Reading a nanobody interface through its mutants

The target is a plasmid stabilization protein from Mesorhizobium, possibly a single domain of it: MSYRVFFSRSAEEDFLSIIDFIAADNPARAFSFVDDLQRRVVELLAAFPKSGRSYGSFRYTVFGNYVVAYDIDETSKAVYVLLVSEGHRLWREVLDGRT

The starting binder is a nanobody (VHH) of 118 residues: QVKLEESGGGLVQAGGSLRLSCAASGSISSLSVMGWFRQAPGKEREFVADIYLRNGFTYYADSVKGRFTIYRDNYKNTVYLQMNSLKPEDTAVYYCNAGDGDRRREYWGQGTQVTVSS

The site spans target strands carrying Arg4 to Phe7, Asp71, Tyr80 and Leu82, a loop at Ser8, and helical stretches that include Arg9, Glu12, Phe15, Leu16, Asp35, Gln38, Arg39, Val42 and Glu43. Numbering runs sequentially along each chain, without an antibody scheme.

Every structure and effect on binding here is a model's prediction, plausible perhaps, but never measured. Substitutions are always in the binder, and each mutant is compared with the reference, the best design so far.

What do Y52R in CDR2 and G99S in CDR3 do to the starting design?

Result: The mutant scores far below it. Binder Tyr52 hydrogen-bonds to the backbone of target Val5 and rests against Phe7, whereas arginine only grazes Val5. Binder Ser99 gains contact with target Phe6, so the lost tyrosine is the likelier cause, though neither substitution is tested alone.

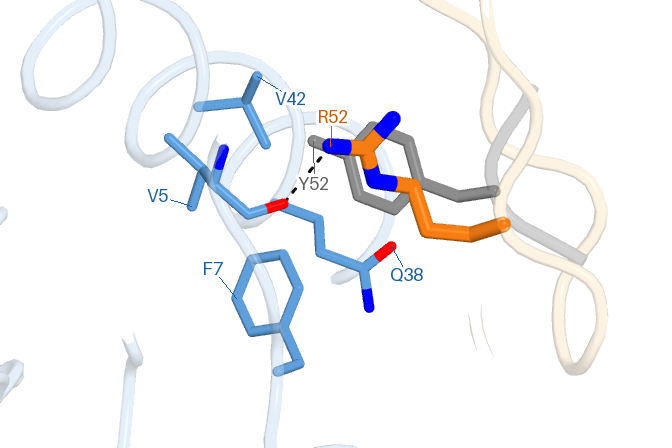
Y52R, with the old side chain gray, the new one orange, and target Val5, Phe7, Gln38 and Val42 blue. Dashes in these pictures mark polar contacts in a single prediction; a bond that most other predictions lack is treated as absent in the text.

How does the binder respond to V33D in CDR1 with Y59R in CDR2?

Result: It underperforms badly in silico. In the reference, Val33 meets target Phe6 and Tyr59 meets target Val42. The mutant cannot be placed reliably, perhaps because charged groups suit these nonpolar partners poorly.

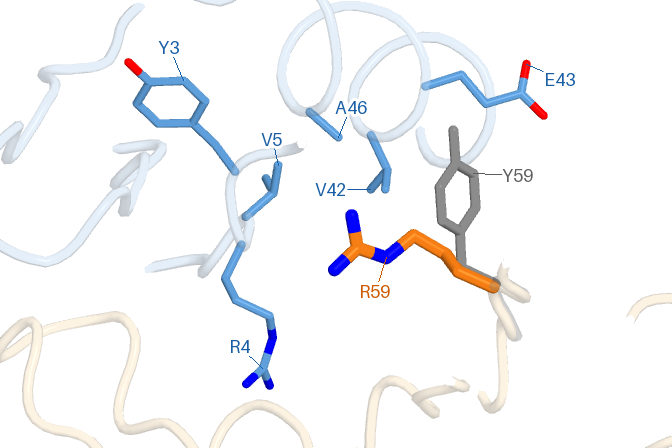
Y59R overlaid on the reference pose, near target Val42, Glu43 and Ala46.

What follows from N55D in CDR2 and E106H in CDR3?

Result: Predicted binding is much worse. Binder position 55 trades a hydrogen bond to target Gln38 for a negative charge beside target Asp35. Binder Glu106 had a salt bridge to target Arg4 and contact with Phe6, while histidine lies against target Ser76. Either change could outweigh the contacts gained elsewhere.

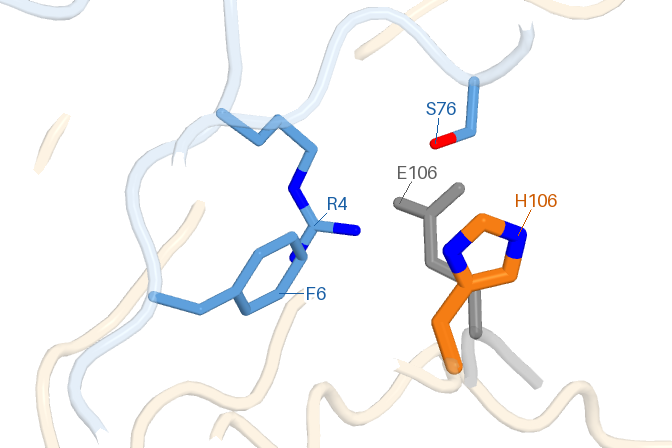
E106H with target Arg4, Phe6 and Ser76.

Where do F57D in CDR2 and R104V in CDR3 leave the design?

Result: It scores far below the reference. Binder Phe57 only brushes target Gln38, but Arg104 pairs with target Asp71 and leans on Tyr80. No dependable pose emerges for the mutant, so contacts cannot divide the blame.

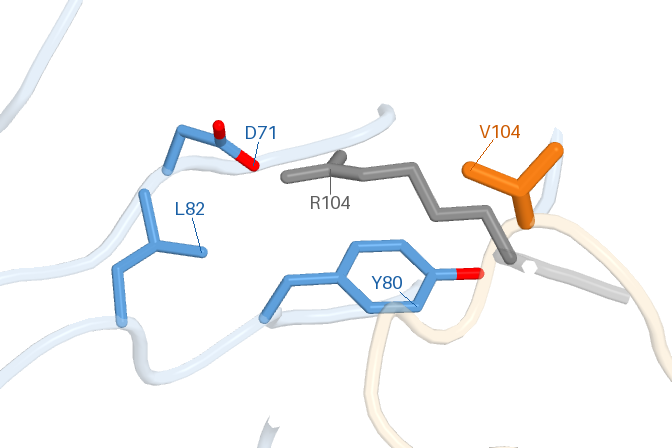
R104V overlaid on the reference pose, with target Asp71, Tyr80 and Leu82.

What about the neighbouring CDR2 substitutions F57R and T58Q?

Result: The mutant outperforms the reference in silico, and both are carried forward. Binder Arg57 lies against target Arg39 despite their like charges, while Gln58 has no stable partner. In CDR1, Ser30 now meets target Arg9, and Ser32 touches target Phe6 and hydrogen-bonds to the Phe7 backbone. The benefit may therefore be indirect.

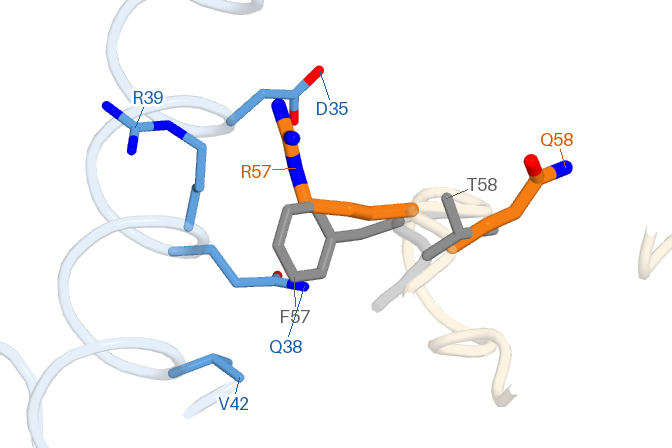
F57R and T58Q with target Asp35, Gln38, Arg39 and Val42.

What does an aromatic ring do in CDR3, through R104F?

Result: The mutant is predicted to bind worse. Phenylalanine keeps the packing and backbone hydrogen bond with target Tyr80 and reaches Leu82, but gives up the salt bridge to target Asp71. The added nonpolar contact apparently does not repay the change.

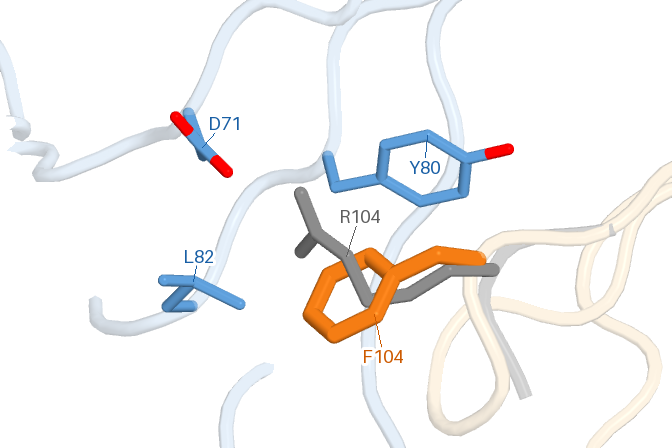
R104F with target Asp71, Tyr80 and Leu82.

How does R57W fare alongside D100M in CDR3?

Result: The pair scores far below the reference. Binder Trp57 covers target Arg39 and Val42 without charge repulsion, and Met100, like the aspartate, hardly reaches the target. However, binder Ser30 and Ser32 lose packing, and Arg104 loses its backbone hydrogen bond to target Tyr80, suggesting that the loops sit less well.

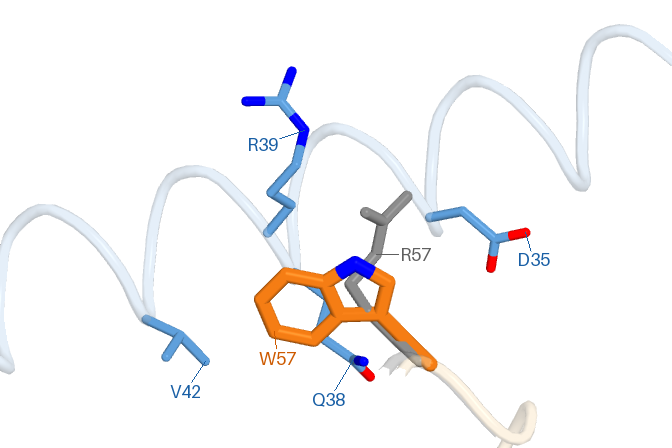
R57W with target Asp35, Gln38, Arg39 and Val42.

What if R54K in CDR2 and R104H replace two arginines?

Result: The mutant scores about level with the reference, which stays. Binder Lys54 still touches target Glu12 but lacks arginine's salt bridges to Glu12 and Asp35 and its contacts with Phe15 and Gln38. Binder His104 holds target Tyr80 but not Asp71. New bonds from binder Arg57 to target Asp35 and from binder Arg105 to target Tyr80 may compensate, so neither replaced arginine seems indispensable.

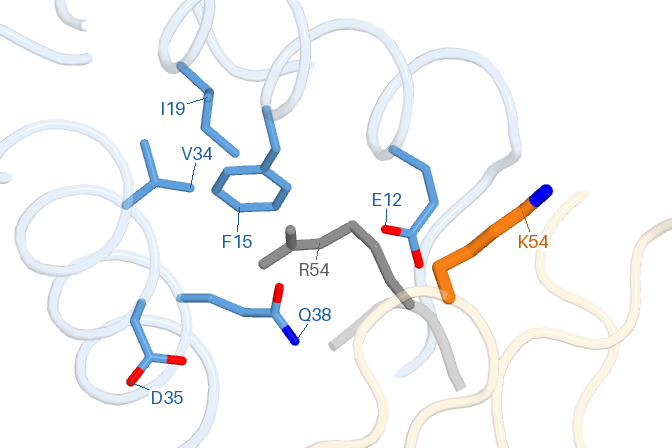
R54K with target Glu12, Phe15, Asp35 and Gln38.

Does one more carbon in CDR1, from V33L, make a difference?

Result: The mutant is predicted to bind better and becomes the reference. Leucine sits against target Phe6 as valine did, and binder Asn55 gains contact with target Asp35. The longer aliphatic side chain plausibly fits the aromatic ring more closely.

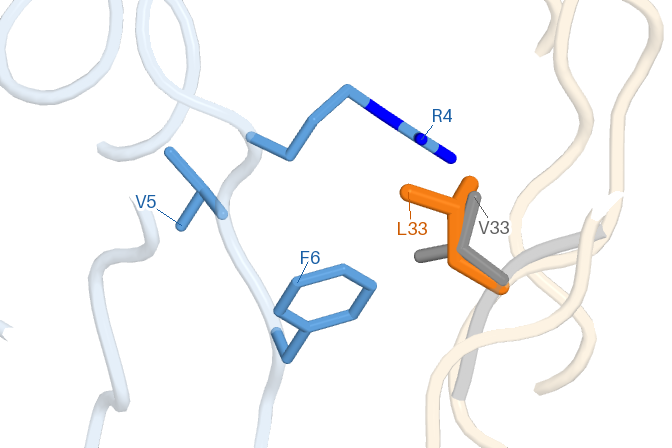
V33L with target Arg4, Val5 and Phe6.

What does N55T do in CDR2?

Result: It underperforms the reference in silico. Binder Asn55 hydrogen-bonds to target Asp35 and Gln38, whereas threonine engages only Gln38. Binder Arg54 also loses target Phe15 and its salt bridge to Asp35, which pairs with binder Arg57 instead. Part of the cost may thus fall on the neighbouring residue.

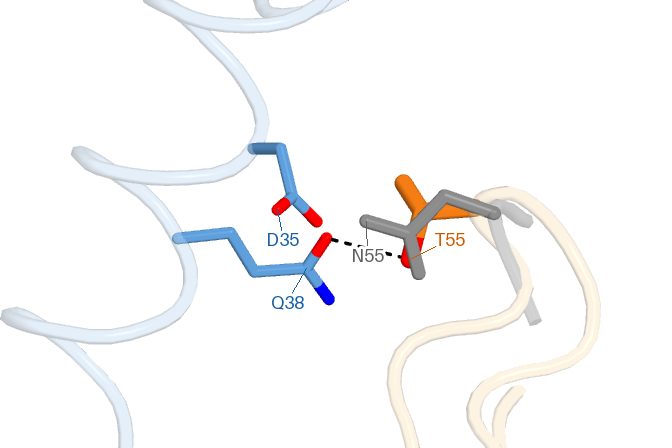
N55T with target Asp35 and Gln38.

How does the interface take Y59K?

Result: Predicted binding is essentially unchanged, and the reference keeps its tyrosine. Lysine gives up the contact with target Val42 and finds no lasting replacement, while binder Arg104 settles against target Asp71. The tyrosine's contact appears to be expendable here.

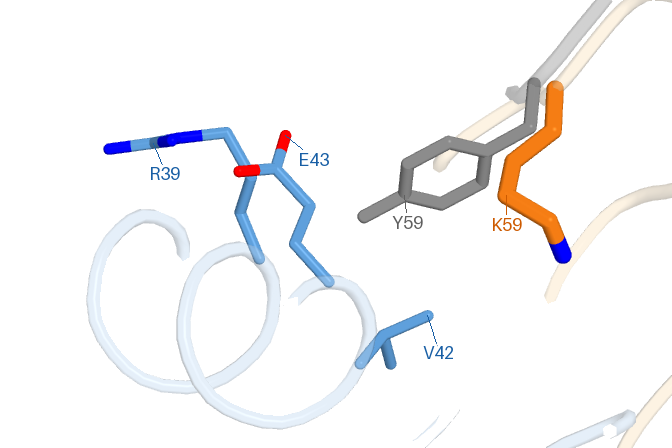
Y59K with target Arg39, Val42 and Glu43.

What happens when D100N removes a charge from CDR3?

Result: The mutant scores far below the reference. Both side chains only skim the target, so direct contacts do not explain this. Binder Ser30 and Ser32 lose packing against target Arg9, Phe6 and Phe7, while binder Arg103 picks up target Asp71 and Tyr80. Aspartate may help to position the binder's loops.

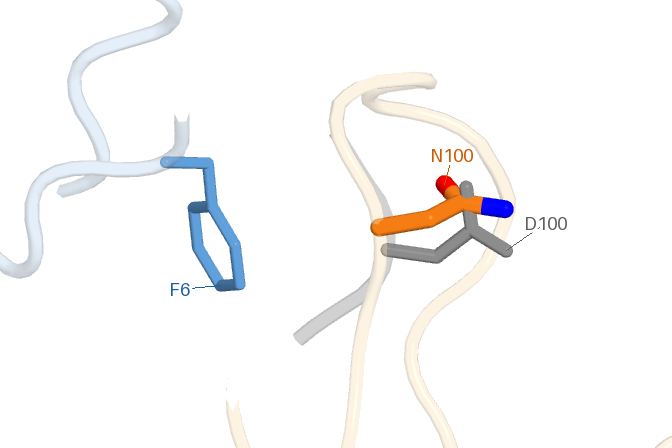
D100N with target Phe6.

What comes of exchanging two CDR2 tyrosines through Y52L and Y59A?

Result: The mutant underperforms by a wide margin in silico, and its placement is uncertain. Both tyrosines touch target Val42, and binder Tyr52 also engages target Phe7 and the Val5 backbone. Since position 59 tolerates lysine, losing the ring and hydroxyl at 52 is the more probable cause.

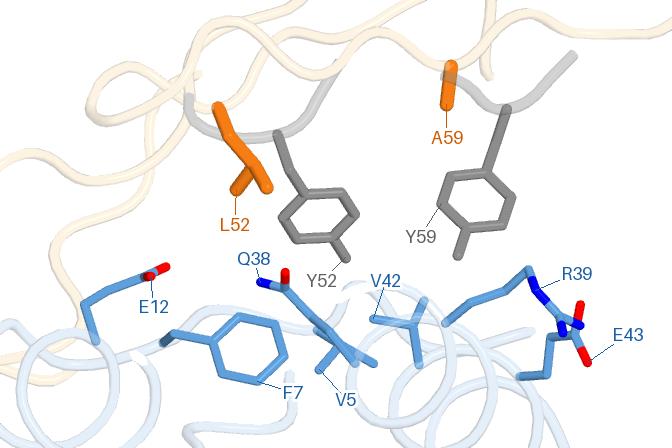
Y52L and Y59A with target Val5, Phe7 and Val42.

And Y59W combined with D102G in CDR3?

Result: This mutant is predicted to bind far worse. In the reference, Tyr59 touches target Val42, and Asp102 holds target Arg9 by both backbone and charged side chain. Glycine cannot supply that grip and tryptophan adds bulk, but without a trustworthy pose the cause stays open.

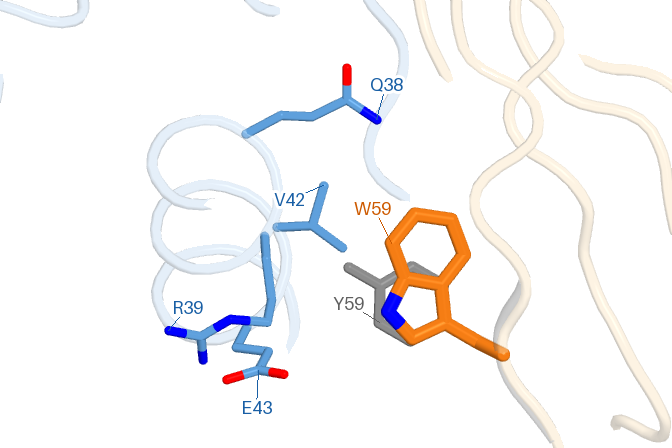
Y59W overlaid on the reference pose, with target Gln38, Arg39, Val42 and Glu43.

How do R54N and D100W compare with the reference?

Result: They score far below it. Binder Asn54 keeps a hydrogen bond to target Gln38 but loses Glu12, Phe15 and Asp35. Binder Trp100 makes little contact, and Ser32 loses packing against target Phe6 and Phe7. That echoes D100N, though either substitution may contribute.

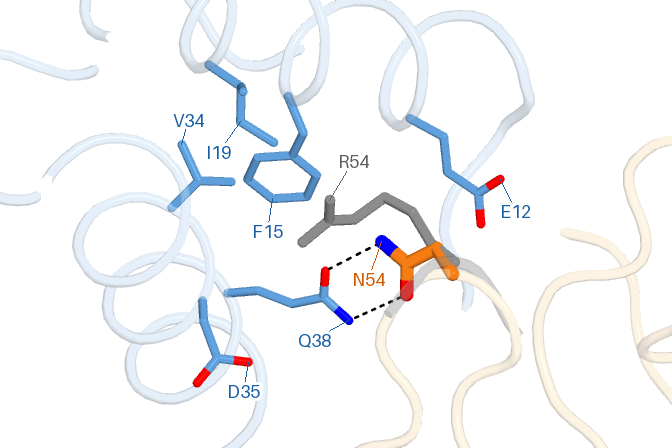
R54N with target Glu12, Phe15, Asp35 and Gln38.

What happens when R54L accompanies N55T?

Result: The pair scores above the reference, and both are carried forward. Binder Leu54 gives up arginine's polar bonds and nestles against target Glu12, Phe15 and Leu16, while Thr55 holds target Gln38. Binder Arg57 pairs with target Asp35, although binder Asp102 loses its salt bridge to target Arg9. Because N55T alone underperforms on the same reference, leucine makes the difference in this pairing, probably by matching the nonpolar patch on the helix.

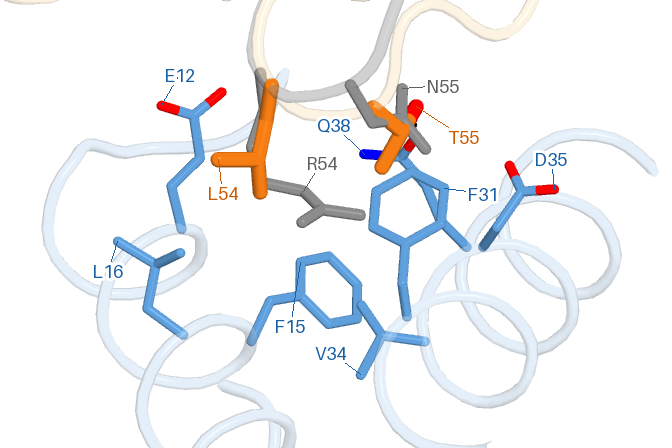
R54L and N55T with target Glu12, Phe15, Leu16, Asp35 and Gln38.

What is the effect of T55S with N97T in CDR3?

Result: Predicted binding is far worse. Binder positions 55 and 97 keep their hydrogen bonds to target Gln38 and Arg4, respectively. Yet serine no longer packs against Gln38, and binder Tyr52, Leu54 and Tyr59 each lose contact with a target helix. Threonine's methyl group may support that packing, but N97T could also be responsible.

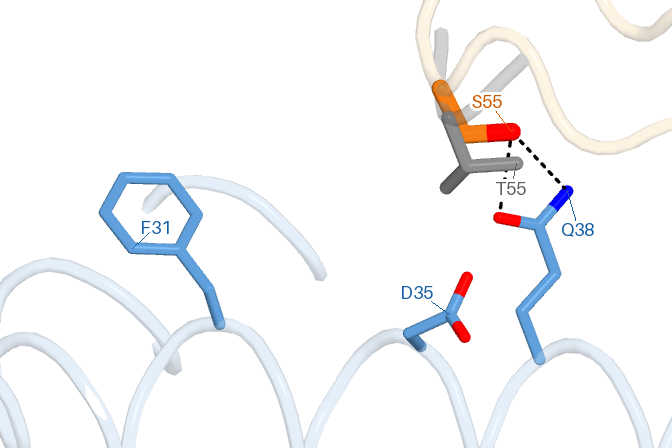
T55S with target Phe31, Asp35 and Gln38.

How does the design respond to R57P and N97L?

Result: It underperforms heavily in silico. Binder Pro57 touches target Gln38 but loses the salt bridge to Asp35, and Leu97 cannot reproduce asparagine's hydrogen bond to target Arg4. CDR1 also loses contacts with target Phe7. Removing either polar side chain could be costly, as could proline's constraint on the backbone.

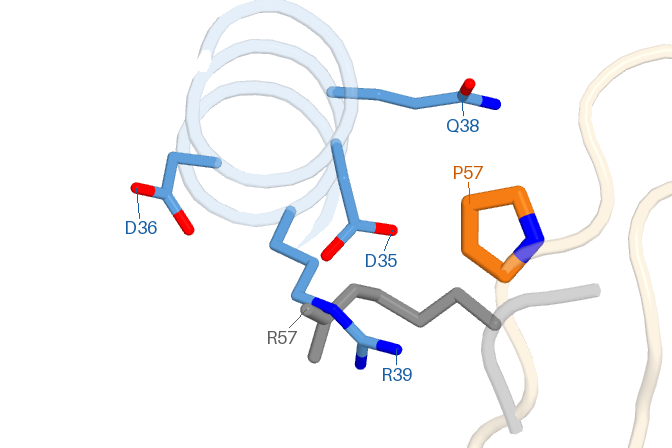
R57P with target Asp35, Asp36, Gln38 and Arg39.

What do S32I and L33I bring to CDR1?

Result: The mutant scores below the reference. Binder Ile32 touches target Phe6 and Glu12 but loses serine's hydrogen bond to the Phe7 backbone. Binder Ile33 keeps target Phe6 and adds Arg4. The new packing may not repay the lost bond, or the branching at 33 may fit less well.

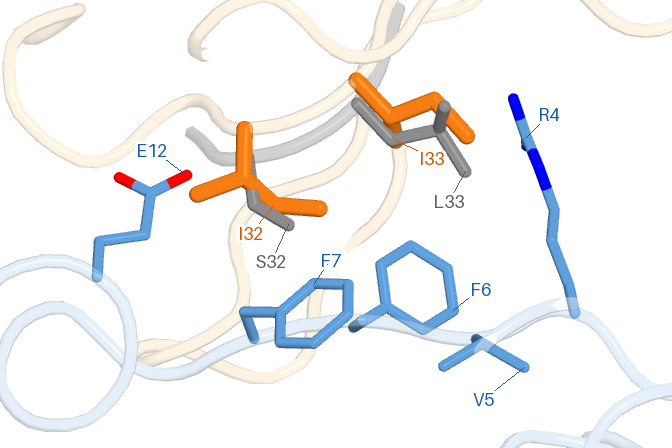
S32I and L33I with target Arg4, Phe6, Phe7 and Glu12.

The best design overall carries V33L, R54L, N55T, F57R and T58Q. It scores far above the start, and its interface is modelled with confidence.

Its sequence is: QVKLEESGGGLVQAGGSLRLSCAASGSISSLSLMGWFRQAPGKEREFVADIYLLTGRQYYADSVKGRFTIYRDNYKNTVYLQMNSLKPEDTAVYYCNAGDGDRRREYWGQGTQVTVSS

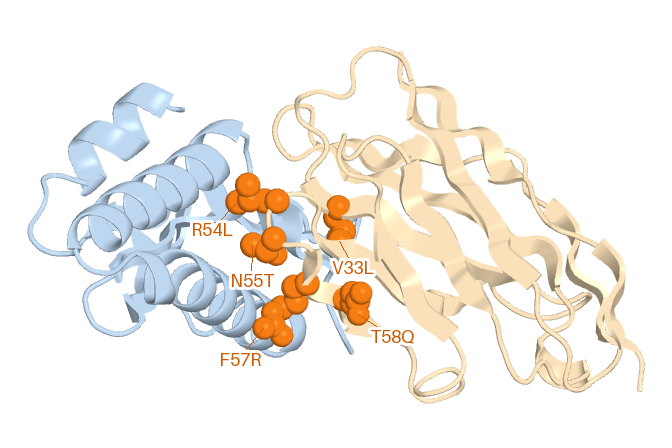
The final complex, with the target pale blue, the binder pale orange and the side chains that differ from the start as orange spheres.

Along this target's first strand, the predictions favor backbone hydrogen bonds combined with close packing. Binder Tyr52 and Ser32 offer hydroxyl groups to the backbone of target Val5 and Phe7, and an aliphatic Leu33 meets target Phe6. Target Arg4 is served by acidic and polar partners, binder Asp50, Glu106 and Asn97, with framework Phe37 alongside. Nearby, binder Asp102 holds the backbone of target Arg9, and binder Arg104 spans target Asp71 and Tyr80.

On the helices, the predictions favor binder Leu54 against target Phe15 and Leu16, together with Thr55 at target Gln38 and Arg57 within reach of target Asp35. Binder position 59 looks more permissive, at least toward lysine.

The predictions argue against replacing binder Asp100, however little it touches the target. Less directly, since the evidence comes from paired substitutions, they also discourage removing binder Tyr52, putting an acid at binder position 33 or 55, and trading the polar contacts along the strand for nonpolar bulk.